# Mutating a minibinder against a PemK/MazF family toxin

The target is a type II toxin-antitoxin system PemK/MazF family toxin from Sphingomonadales.

Target sequence: MTVFEPGAIVHAPFPHVERAVIVRRPALILATFDTQDTGIGPLAWALMITNAARPAWRGDVLIPDAESIGLLIPSKVRTAKVTTIATGDAIRIGRLDGRVWTEVRSIVLDALDIC

Starting binder sequence: MTKKQEKLVDKYAKKVAKIMLKYNKLPKVTEKSSDEFFEEMDKVSEYFLNKYGLKDNINIRLRADIAFAKMKGDKKLYKVLKKIQ

The two are predicted to dock like this:
Amino acid sequence: MTVFEPGAIVHAPFPHVERAVIVRRPALILATFDTQDTGIGPLAWALMITNAARPAWRGDVLIPDAESIGLLIPSKVRTAKVTTIATGDAIRIGRLDGRVWTEVRSIVLDALDIC
Amino acid sequence: MTKKQEKLVDKYAKKVAKIMLKYNKLPKVTEKSSDEFFEEMDKVSEYFLNKYGLKDNINIRLRADIAFAKMKGDKKLYKVLKKIQ
């Protein structure tokens, strides 16, 4: 069973729980689902990590020294783009640390209050 | 959420779920179909963000995942997701 903590950066097959996937994308783990006793493989909610050079969306967070944590290019977290991934075949490549992770969590928590 | 916000989120969730189902049904996943999937998802997310200020988040994504499970007829996934909601 592959379990990833919040803040882990993984390469994961996209997009769905039951598909073998040829293509992998980097993603930042937000939370895992409890799928024990259901017959479904492990799942997680994640934020997409994308090329830092892509046009900015509100809430994009630059990852400093992305290459030092295993990302191949300058990268950013796109906090406005949540996805669900299957983690059974995901591979950990790193994790966000303190300040960057705190900023991402702050943006995500703020977005959950849409009143 | 307000009634108006609930309808907006529901509309967004259904659009996302339809895209997920479309690509889930393809016989093969290729680099091209993966790129197309993400492009379609980006367009929907960007449209709702720009027009309505709707940011995707875990709660909104959960609504889309539930809709997807329902459209697919995946009762196990549906039950897991409803427990979280």
């Amino acid at each position: 069973m592959t379990v990833f903590e919040p803040g882990a950066i993984v390469h994961a097959p996209f997009p769905h729980v039951e598909r073998a996937v040829i293509v992998r994308r980097p993603a930042l783990i937000l939370a895992t689902f409890d799928t024990q006793d259901t017959g479904i493989g492990p799942l997680a909610w994640a934020l997409m990590i994308t090329n830092a050079a892509r046009p900015a969306w509100r809430g994009d967070v630059l990852i400093p020294d992305a290459e030092s944590i295993g990302l191949l290019i300058p990268s950013k977290v796109r906090t406005a783009k949540v996805t669900t991934i299957a983690t059974g075949d995901a591979i950990r490549i790193g994790r966000l640390d303190g300040r960057v992770w705190t900023e991402v969590r702050s943006i995500v928590l703020d977005a959950l209050d849409i009143c | 959420m307000t009634k108006k916000q609930e309808k907006l989120v529901d509309k967004y969730a259904k659009k996302v779920a339809k895209i997920m189902l479309k690509y889930n049904k393809l016989p093969k996943v290729t680099e091209k179909s993966s790129d197309e999937f993400f492009e379609e998802m980006d367009k929907v997310s960007e449209y709702f963000l720009n027009k309505y200020g709707l940011k995707d988040n875990i709660n909104i994504r959960l609504r889309a995942d539930i809709a997807f499970a329902k459209m697919k007829g995946d009762k196990k996934l549906y039950k897991v997701l409803k427990k979280i909601q």

All structures and binding changes here are computed predictions, and none has been confirmed by measurement.

## Design 1: Asn24Lys

Asn24, in the binder's first helix, becomes a positively charged lysine. The starting binder, our first reference, has no reliable placement on the target, so the asparagine has no contacts to assign.

Versus the reference, Asn24Lys is predicted to bind worse. The variant cannot be placed reliably either, which leaves no structural explanation. The mutation is dropped.

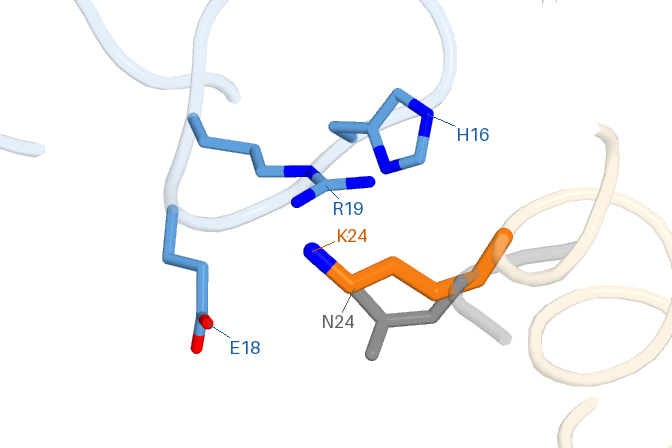
Asn24Lys near target His16, Glu18 and Arg19, with the old side chain in gray, the new one in orange and target residues in blue. Throughout, dashed lines are the polar contacts of just the one model drawn; the discussion ignores those that don't recur across predictions.

## Design 2: Asn57Gln/Val80Tyr

Asn57 in binder helix 3 lengthens to glutamine, and Val80 in helix 4 becomes tyrosine. Neither old residue has assignable contacts.

Following Asn57Gln/Val80Tyr, the binder is expected to hold the target far more tightly, and it becomes the reference. It now has a defined position. Gln57 hydrogen bonds to the backbone of target Ala80. Binder Tyr80 lies against target Phe33, Asp34, Thr35, Thr38 and Ile40, and hydrogen bonds to the Asp34 backbone.

Glutamine's extra reach may bring its amide within bonding distance, while tyrosine offers a broad ring with a polar tip. Because the mutations arrive together, neither can take the credit alone.

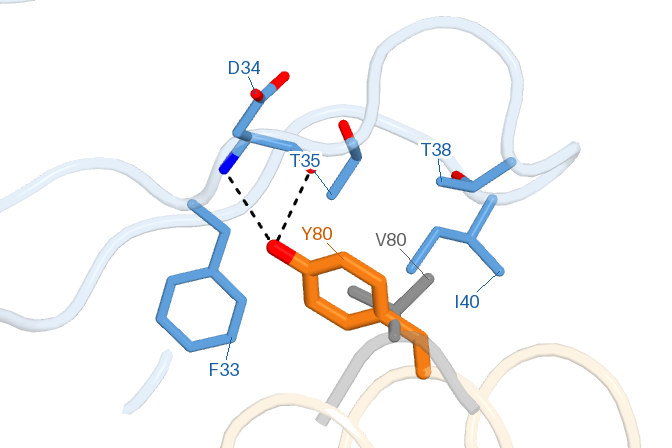
Val80Tyr with target Phe33, Asp34, Thr35, Thr38 and Ile40.

## Design 3: Lys28Gln/Leu54Ser

Lys28, a binder loop residue that grazes target Arg19, becomes glutamine. Leu54 in helix 3, which rests on target Arg58 and Ala80, becomes serine.

Given these mutations, the variant is expected to fall short of the reference. Neither new residue keeps a lasting contact, and binder Leu26 loses its backbone hydrogen bond to target Arg19. Serine is probably too small and polar to replace leucine's packing, though the loop change may also contribute.

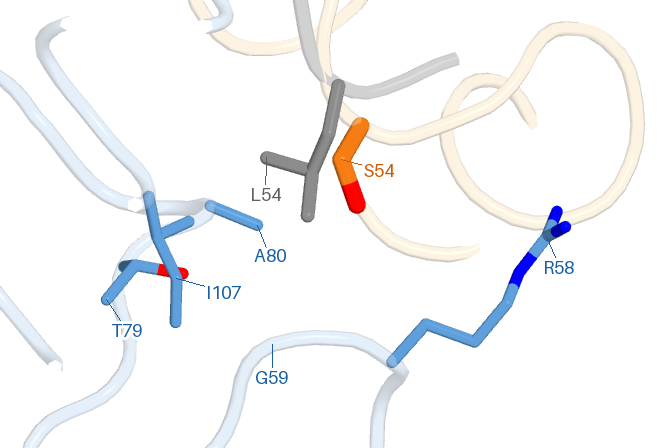
Leu54Ser with target Arg58, Gly59, Thr79, Ala80 and Ile107.

## Design 4: Arg61Lys

Arg61 in helix 3 becomes lysine. The arginine packs against target Val82 and Thr83, and hydrogen bonds to Thr84 and the Val82 backbone.

Compared with the reference, Arg61Lys is predicted to bind far worse, and no dependable complex emerges. Both residues are positive, so charge alone seems insufficient. Arginine's flat guanidinium group can donate hydrogen bonds across a wider span than lysine's single amine, which probably suits this target strand.

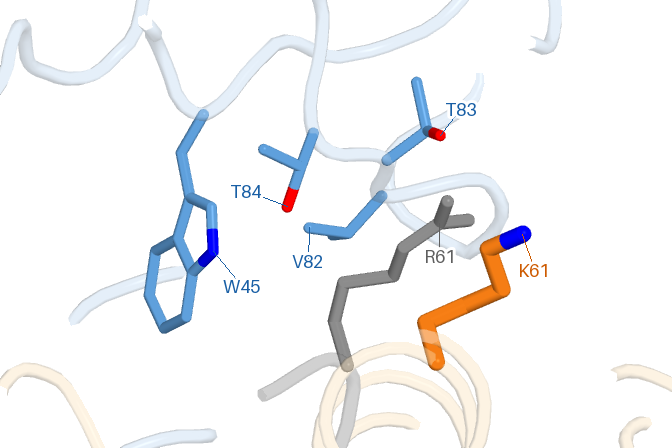
Arg61Lys with target Trp45, Val82, Thr83 and Thr84.

## Design 5: Lys55Asn

Lys55 in helix 3, which leans on target Ala111, becomes asparagine.

With Lys55Asn, the modelled binder holds the target much less tightly. Asn55 only brushes target Ala80 and Ala111. Binder Tyr23 and Leu54 lose their packing on target Pro15 and Arg58 respectively, although binder Ile84 gains target Phe33. Lysine's long hydrocarbon stem likely provides packing that the short amide cannot.

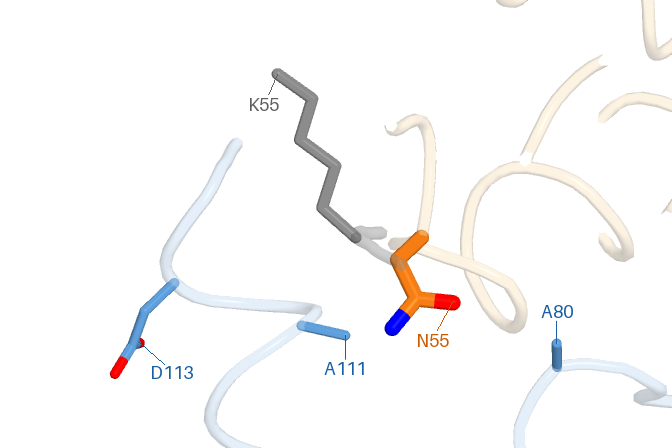
Lys55Asn with target Ala80, Ala111 and Asp113.

## Design 6: Leu49Trp

Leu49 in helix 2 sits against target Trp57 and Ala80. Here it becomes tryptophan.

The variant is expected to fall far short of the reference. The new ring contacts target Arg58 and Ala80 but not Trp57, which also loses its hydrogen bond from binder Glu46. Distant contacts change too: binder Ser34 leaves target Val23, and binder Phe68 meets target His16. This suggests that the ring is too bulky to fit without disturbing the wider interface.

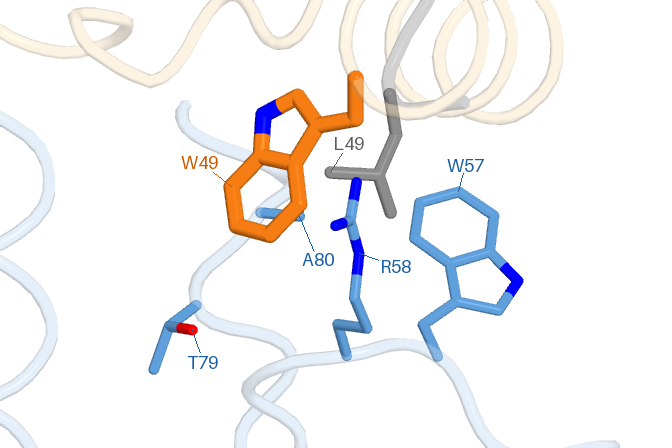
Leu49Trp with target Trp57, Arg58, Thr79 and Ala80.

## Design 7: Lys28Gln/Ile58Phe

Binder Lys28, in light contact with target Arg19, again becomes glutamine. Ile58 in helix 3, which packs against target Trp45, becomes phenylalanine.

Versus the reference, the pair is predicted to bind worse. Gln28 makes no stable contact. Phe58 reaches target Leu30, Trp45, Val82, Val108 and Leu112, but binder Leu62 loses its hold on Trp45. The ring may crowd its neighbor, or Lys28Gln may carry the cost. Either way, touching more residues does not guarantee a better prediction.

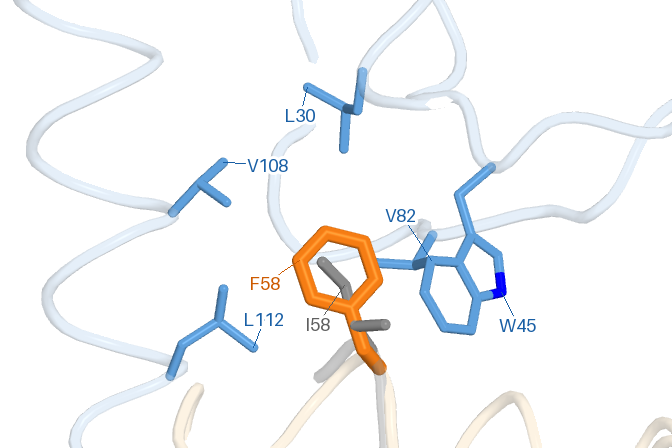
Ile58Phe with target Leu30, Trp45, Val82, Val108 and Leu112.

## Design 8: Glu46Gln

Glu46 in helix 2, which both packs against and hydrogen bonds to target Trp57, becomes neutral glutamine.

Following Glu46Gln, the binder is predicted to bind about as tightly as the reference, which stays in place. Gln46 keeps the packing without the hydrogen bond, and binder Asp42 loses its salt bridge to target Arg54. These polar links apparently add little, perhaps because water competes for them.

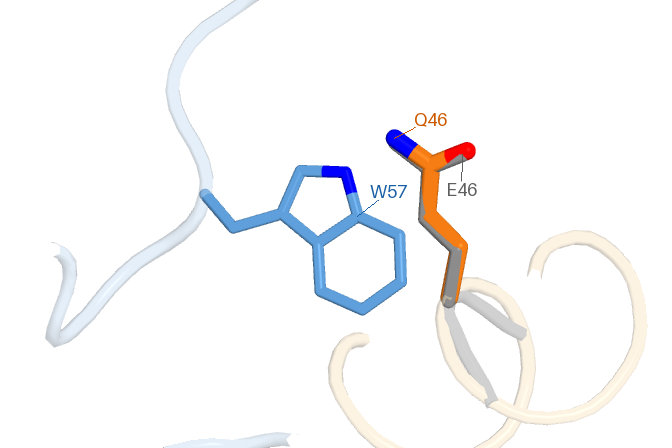
Glu46Gln with target Trp57.

## Design 9: Leu26Tyr/Gln57Glu

Binder loop residue Leu26, whose backbone hydrogen bonds to target Arg19, becomes tyrosine. Binder Gln57, bonded to the backbone of target Ala80, becomes glutamate.

Given both mutations, the variant is expected to trail the reference by a wide margin, and its placement becomes uncertain. Glutamate cannot donate a hydrogen bond to a backbone carbonyl as glutamine can. That is a plausible cause, but the larger loop residue cannot be ruled out.

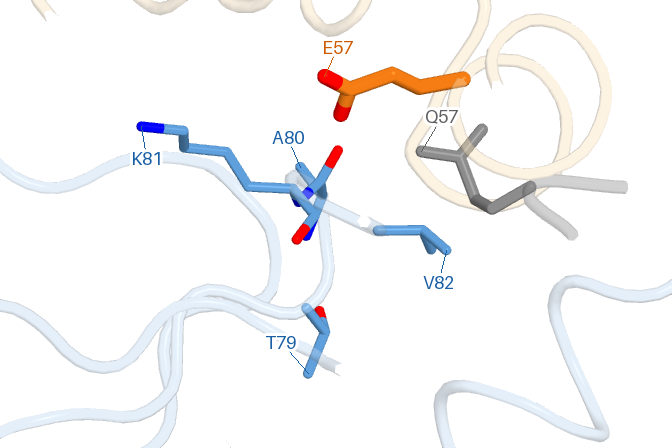
Gln57Glu, overlaid on the reference pose, with target Thr79, Ala80, Lys81 and Val82.

## Design 10: Leu49Lys

Binder Leu49, the neighbor of target Trp57 and Ala80, now becomes lysine.

Against the reference, Leu49Lys is computed to bind far worse, with no trustworthy bound arrangement. A charged amine is probably costly to bury on this nonpolar patch, and nearby target Arg58 may repel it.

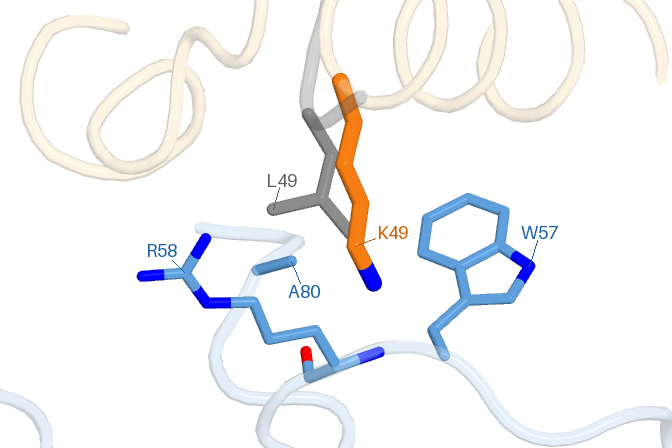
Leu49Lys, overlaid on the reference pose, with target Trp57, Arg58 and Ala80.

## Design 11: Leu49Glu

The same leucine, packed against target Trp57 and Ala80, becomes negatively charged glutamate.

After Leu49Glu, the binder is predicted to bind much less tightly. Glu49 forms a salt bridge, hydrogen bonds and packing with target Arg58, yet gives up both of leucine's partners. Binder Leu54 also loses contact with Arg58. Since tryptophan, lysine and glutamate all fare badly, the site seems to prefer a medium-sized nonpolar side chain, even over a complementary charge.

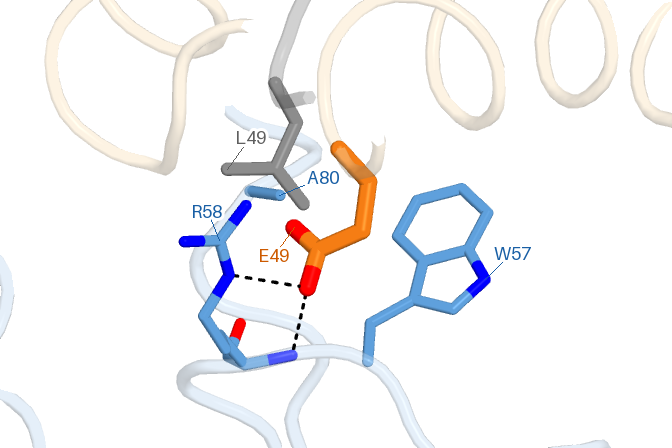
Leu49Glu with target Trp57, Arg58 and Ala80.

## Design 12: Met1Phe/Phe37Tyr

Binder Met1, which has no persistent target contact, becomes phenylalanine. Phe37 in helix 2, resting on target Pro15, becomes tyrosine.

This variant is expected to fall well below the reference. Phe1 remains unengaged and Tyr37 still rests on Pro15. Elsewhere, links to target Trp57 and Arg58 are lost while others form with Thr83 and Phe33. The contacts do not explain so large a drop or show which mutation causes it.

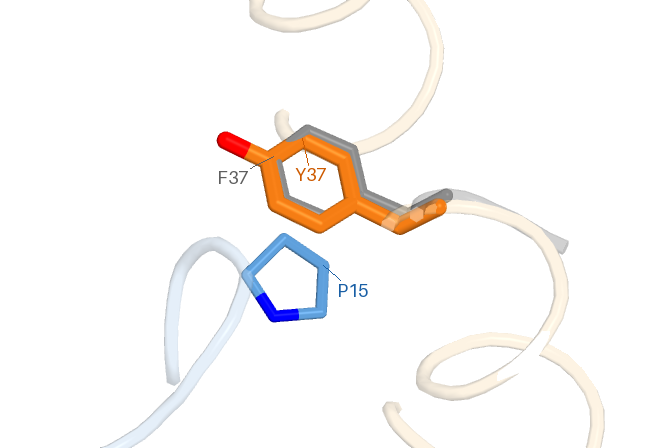
Phe37Tyr with target Pro15.

## Design 13: Glu31Ile/Leu62Lys

Glu31 in helix 2, which skims target Val23 and Arg25, becomes isoleucine. Leu62 in helix 3, which lies on target Trp45, becomes lysine.

Versus the reference, the pair is predicted to bind far worse. Ile31 packs against target Ile22 and Val23, and Lys62 still reaches target Trp45, but binder Leu54 comes away from target Arg58 and Ala80. Placing a charge on the hydrophobic Trp45 surface is a likely penalty, although neither mutation is tested alone.

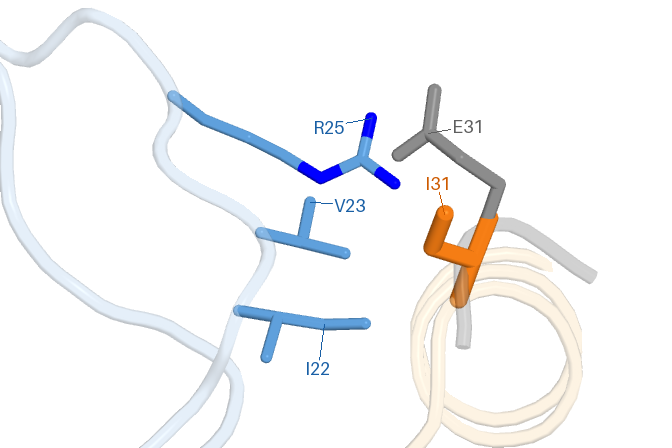
Glu31Ile with target Ile22, Val23 and Arg25.

## Design 14: Leu77Gly

Leu77 in helix 4, which packs against target Ile40, becomes glycine.

Following Leu77Gly, predicted binding is far weaker, and the binder has no well-defined position. Glycine removes the nonpolar side chain and tends to destabilize helices, so both the contact and helix 4 itself may suffer.

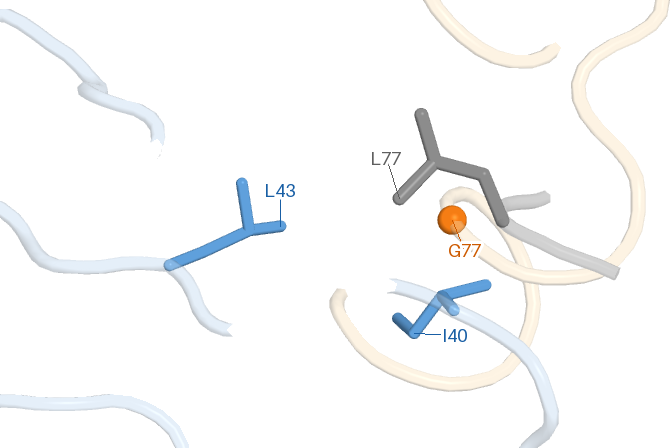
Leu77Gly, overlaid on the reference pose, with target Ile40 and Leu43.

## Design 15: Tyr23Phe

Tyr23 in helix 1, which lies against target Pro15, loses its hydroxyl to become phenylalanine.

Given Tyr23Phe, the variant is expected to roughly equal the reference, and the mutation is not kept. Phe23 makes only glancing contact with Pro15, suggesting that neither the hydroxyl nor close packing here matters much.

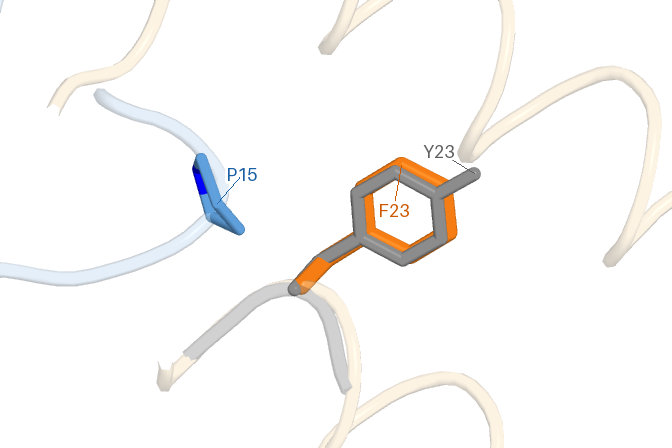
Tyr23Phe with target Pro15.

## Design 16: Leu77Asp

Binder Leu77, the partner of target Ile40, now becomes aspartate.

Relative to the reference, Leu77Asp is predicted to bind far worse and cannot be placed with confidence. Like glycine, aspartate forms helices poorly and offers little nonpolar surface. Both results point to a need for a hydrophobic, helix-friendly residue.

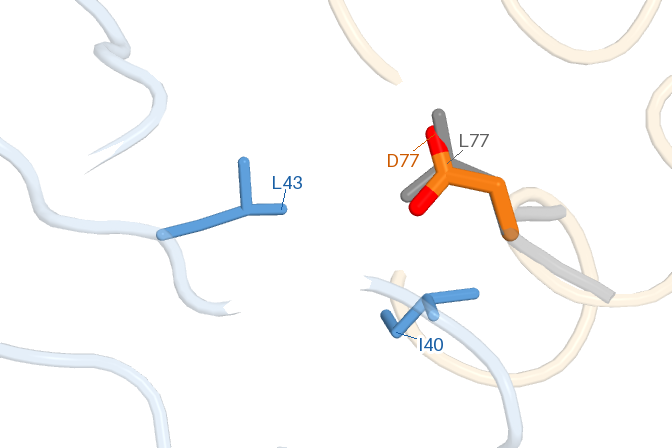
Leu77Asp, overlaid on the reference pose, with target Ile40 and Leu43.

## Design 17: Glu31Met/Ile58Tyr

Binder Glu31, at the fringe of target Val23 and Arg25, becomes methionine. Binder Ile58, against target Trp45, becomes tyrosine.

With these mutations, the binder is expected to bind far less tightly, and no reliable complex forms in the model. As with phenylalanine, a ring at position 58 may be too large, and tyrosine adds a hydroxyl to bury. Both aromatic substitutions come with a second mutation, so this reading is tentative.

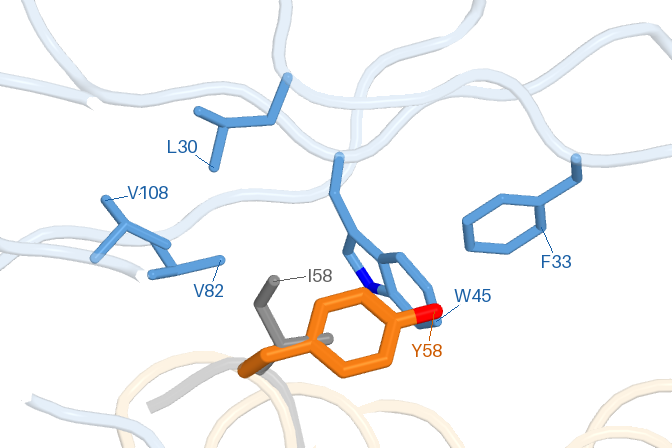
Ile58Tyr, overlaid on the reference pose, with target Leu30, Phe33, Trp45, Val82 and Val108.

## Design 18: Ser45Ile

Ser45 in helix 2, which touches target Trp57, becomes isoleucine.

The variant is expected to about match the reference, which is retained. Ile45 packs against target Trp57 and Lys81, and the binder shifts. It gains packing on target Arg58, Gly59 and Ala80 while losing contacts with Pro15, Val23 and Arg25. Gains in one region appear to offset losses in another.

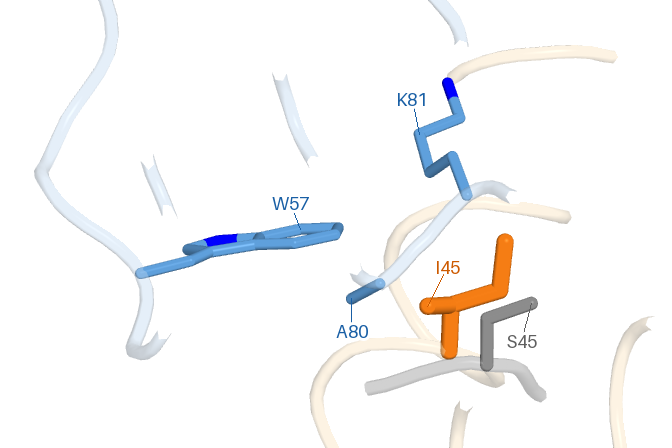
Ser45Ile with target Trp57, Ala80 and Lys81.

## Design 19: Phe38Gln

Phe38 in helix 2, which packs against target Phe14, Arg25 and Met48, becomes glutamine.

Versus the reference, Phe38Gln is predicted to bind better, and it is carried forward. Gln38 gives up target Met48, keeps Phe14 and Arg25, and adds a hydrogen bond to target Lys81. Binder Leu49, Gln57 and Ile58 gain packing on target Arg58, Ala80 and Thr79 respectively. A polar amide plausibly suits a site bordered by arginine and lysine better than a bare ring does.

Binder Tyr23, Leu54 and Asp56 lose their respective links to target Pro15, Arg58 and Ala111. These losses also occur in weaker designs, so alone they are unlikely to explain those results.

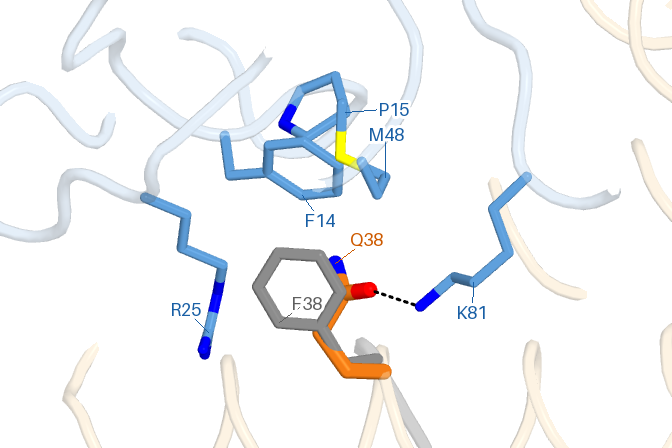
Phe38Gln with target Phe14, Pro15, Arg25, Met48 and Lys81.

## Phe38Gln/Asn57Gln/Val80Tyr together

Design 19, which carries these three mutations, is the best overall. It has a confidently modelled interface and is predicted to bind far better than the starting binder.

Final sequence: MTKKQEKLVDKYAKKVAKIMLKYNKLPKVTEKSSDEFQEEMDKVSEYFLNKYGLKDQINIRLRADIAFAKMKGDKKLYKYLKKIQ

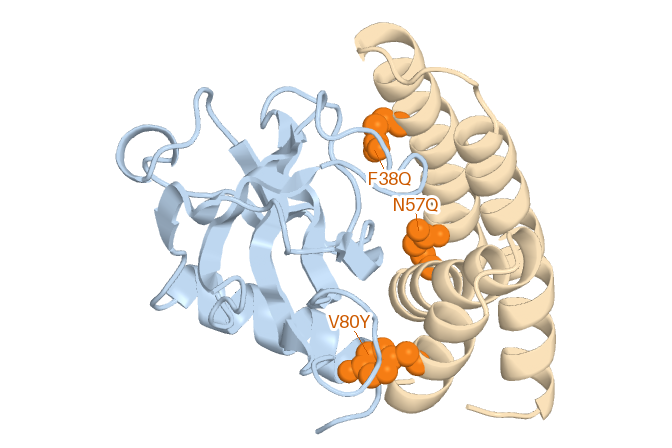
The whole final complex, with the target in pale blue, the binder in pale orange and the side chains that differ from the start as orange spheres.

## What this target wants from a binder

The predictions favor well-placed hydrogen bonding groups along target residues 80 to 84. Binder Gln57 meets the Ala80 backbone, Gln38 meets Lys81, and Arg61 meets the Val82 backbone and Thr83. Single mutations support glutamine at 38 and arginine at 61. The gain from Gln57 is shared with binder Tyr80, whose ring covers the target surface around Phe33 and Ile40.

They also favor medium-sized aliphatic residues on the nonpolar patches, most clearly binder Leu49 by target Trp57 and binder Leu77 near target Ile40. Paired mutations suggest the same for binder Leu54, Ile58 and Leu62. At binder position 55 a long lysine is preferred to asparagine, and in the final model it both packs against target Ala111 and forms a salt bridge with Asp113. Binder positions 23, 45 and 46 tolerate the substitutions tried.

The predictions argue against charge or extra bulk at binder position 49, glycine or aspartate at 77, and lysine at 61. With less certainty, they disfavor serine at 54, glutamate at 57, aromatic rings at 58 and lysine at 62. An added salt bridge or a larger contact patch can come at the cost of neighboring interactions, so each mutation is best judged by its effect on the whole modelled interface.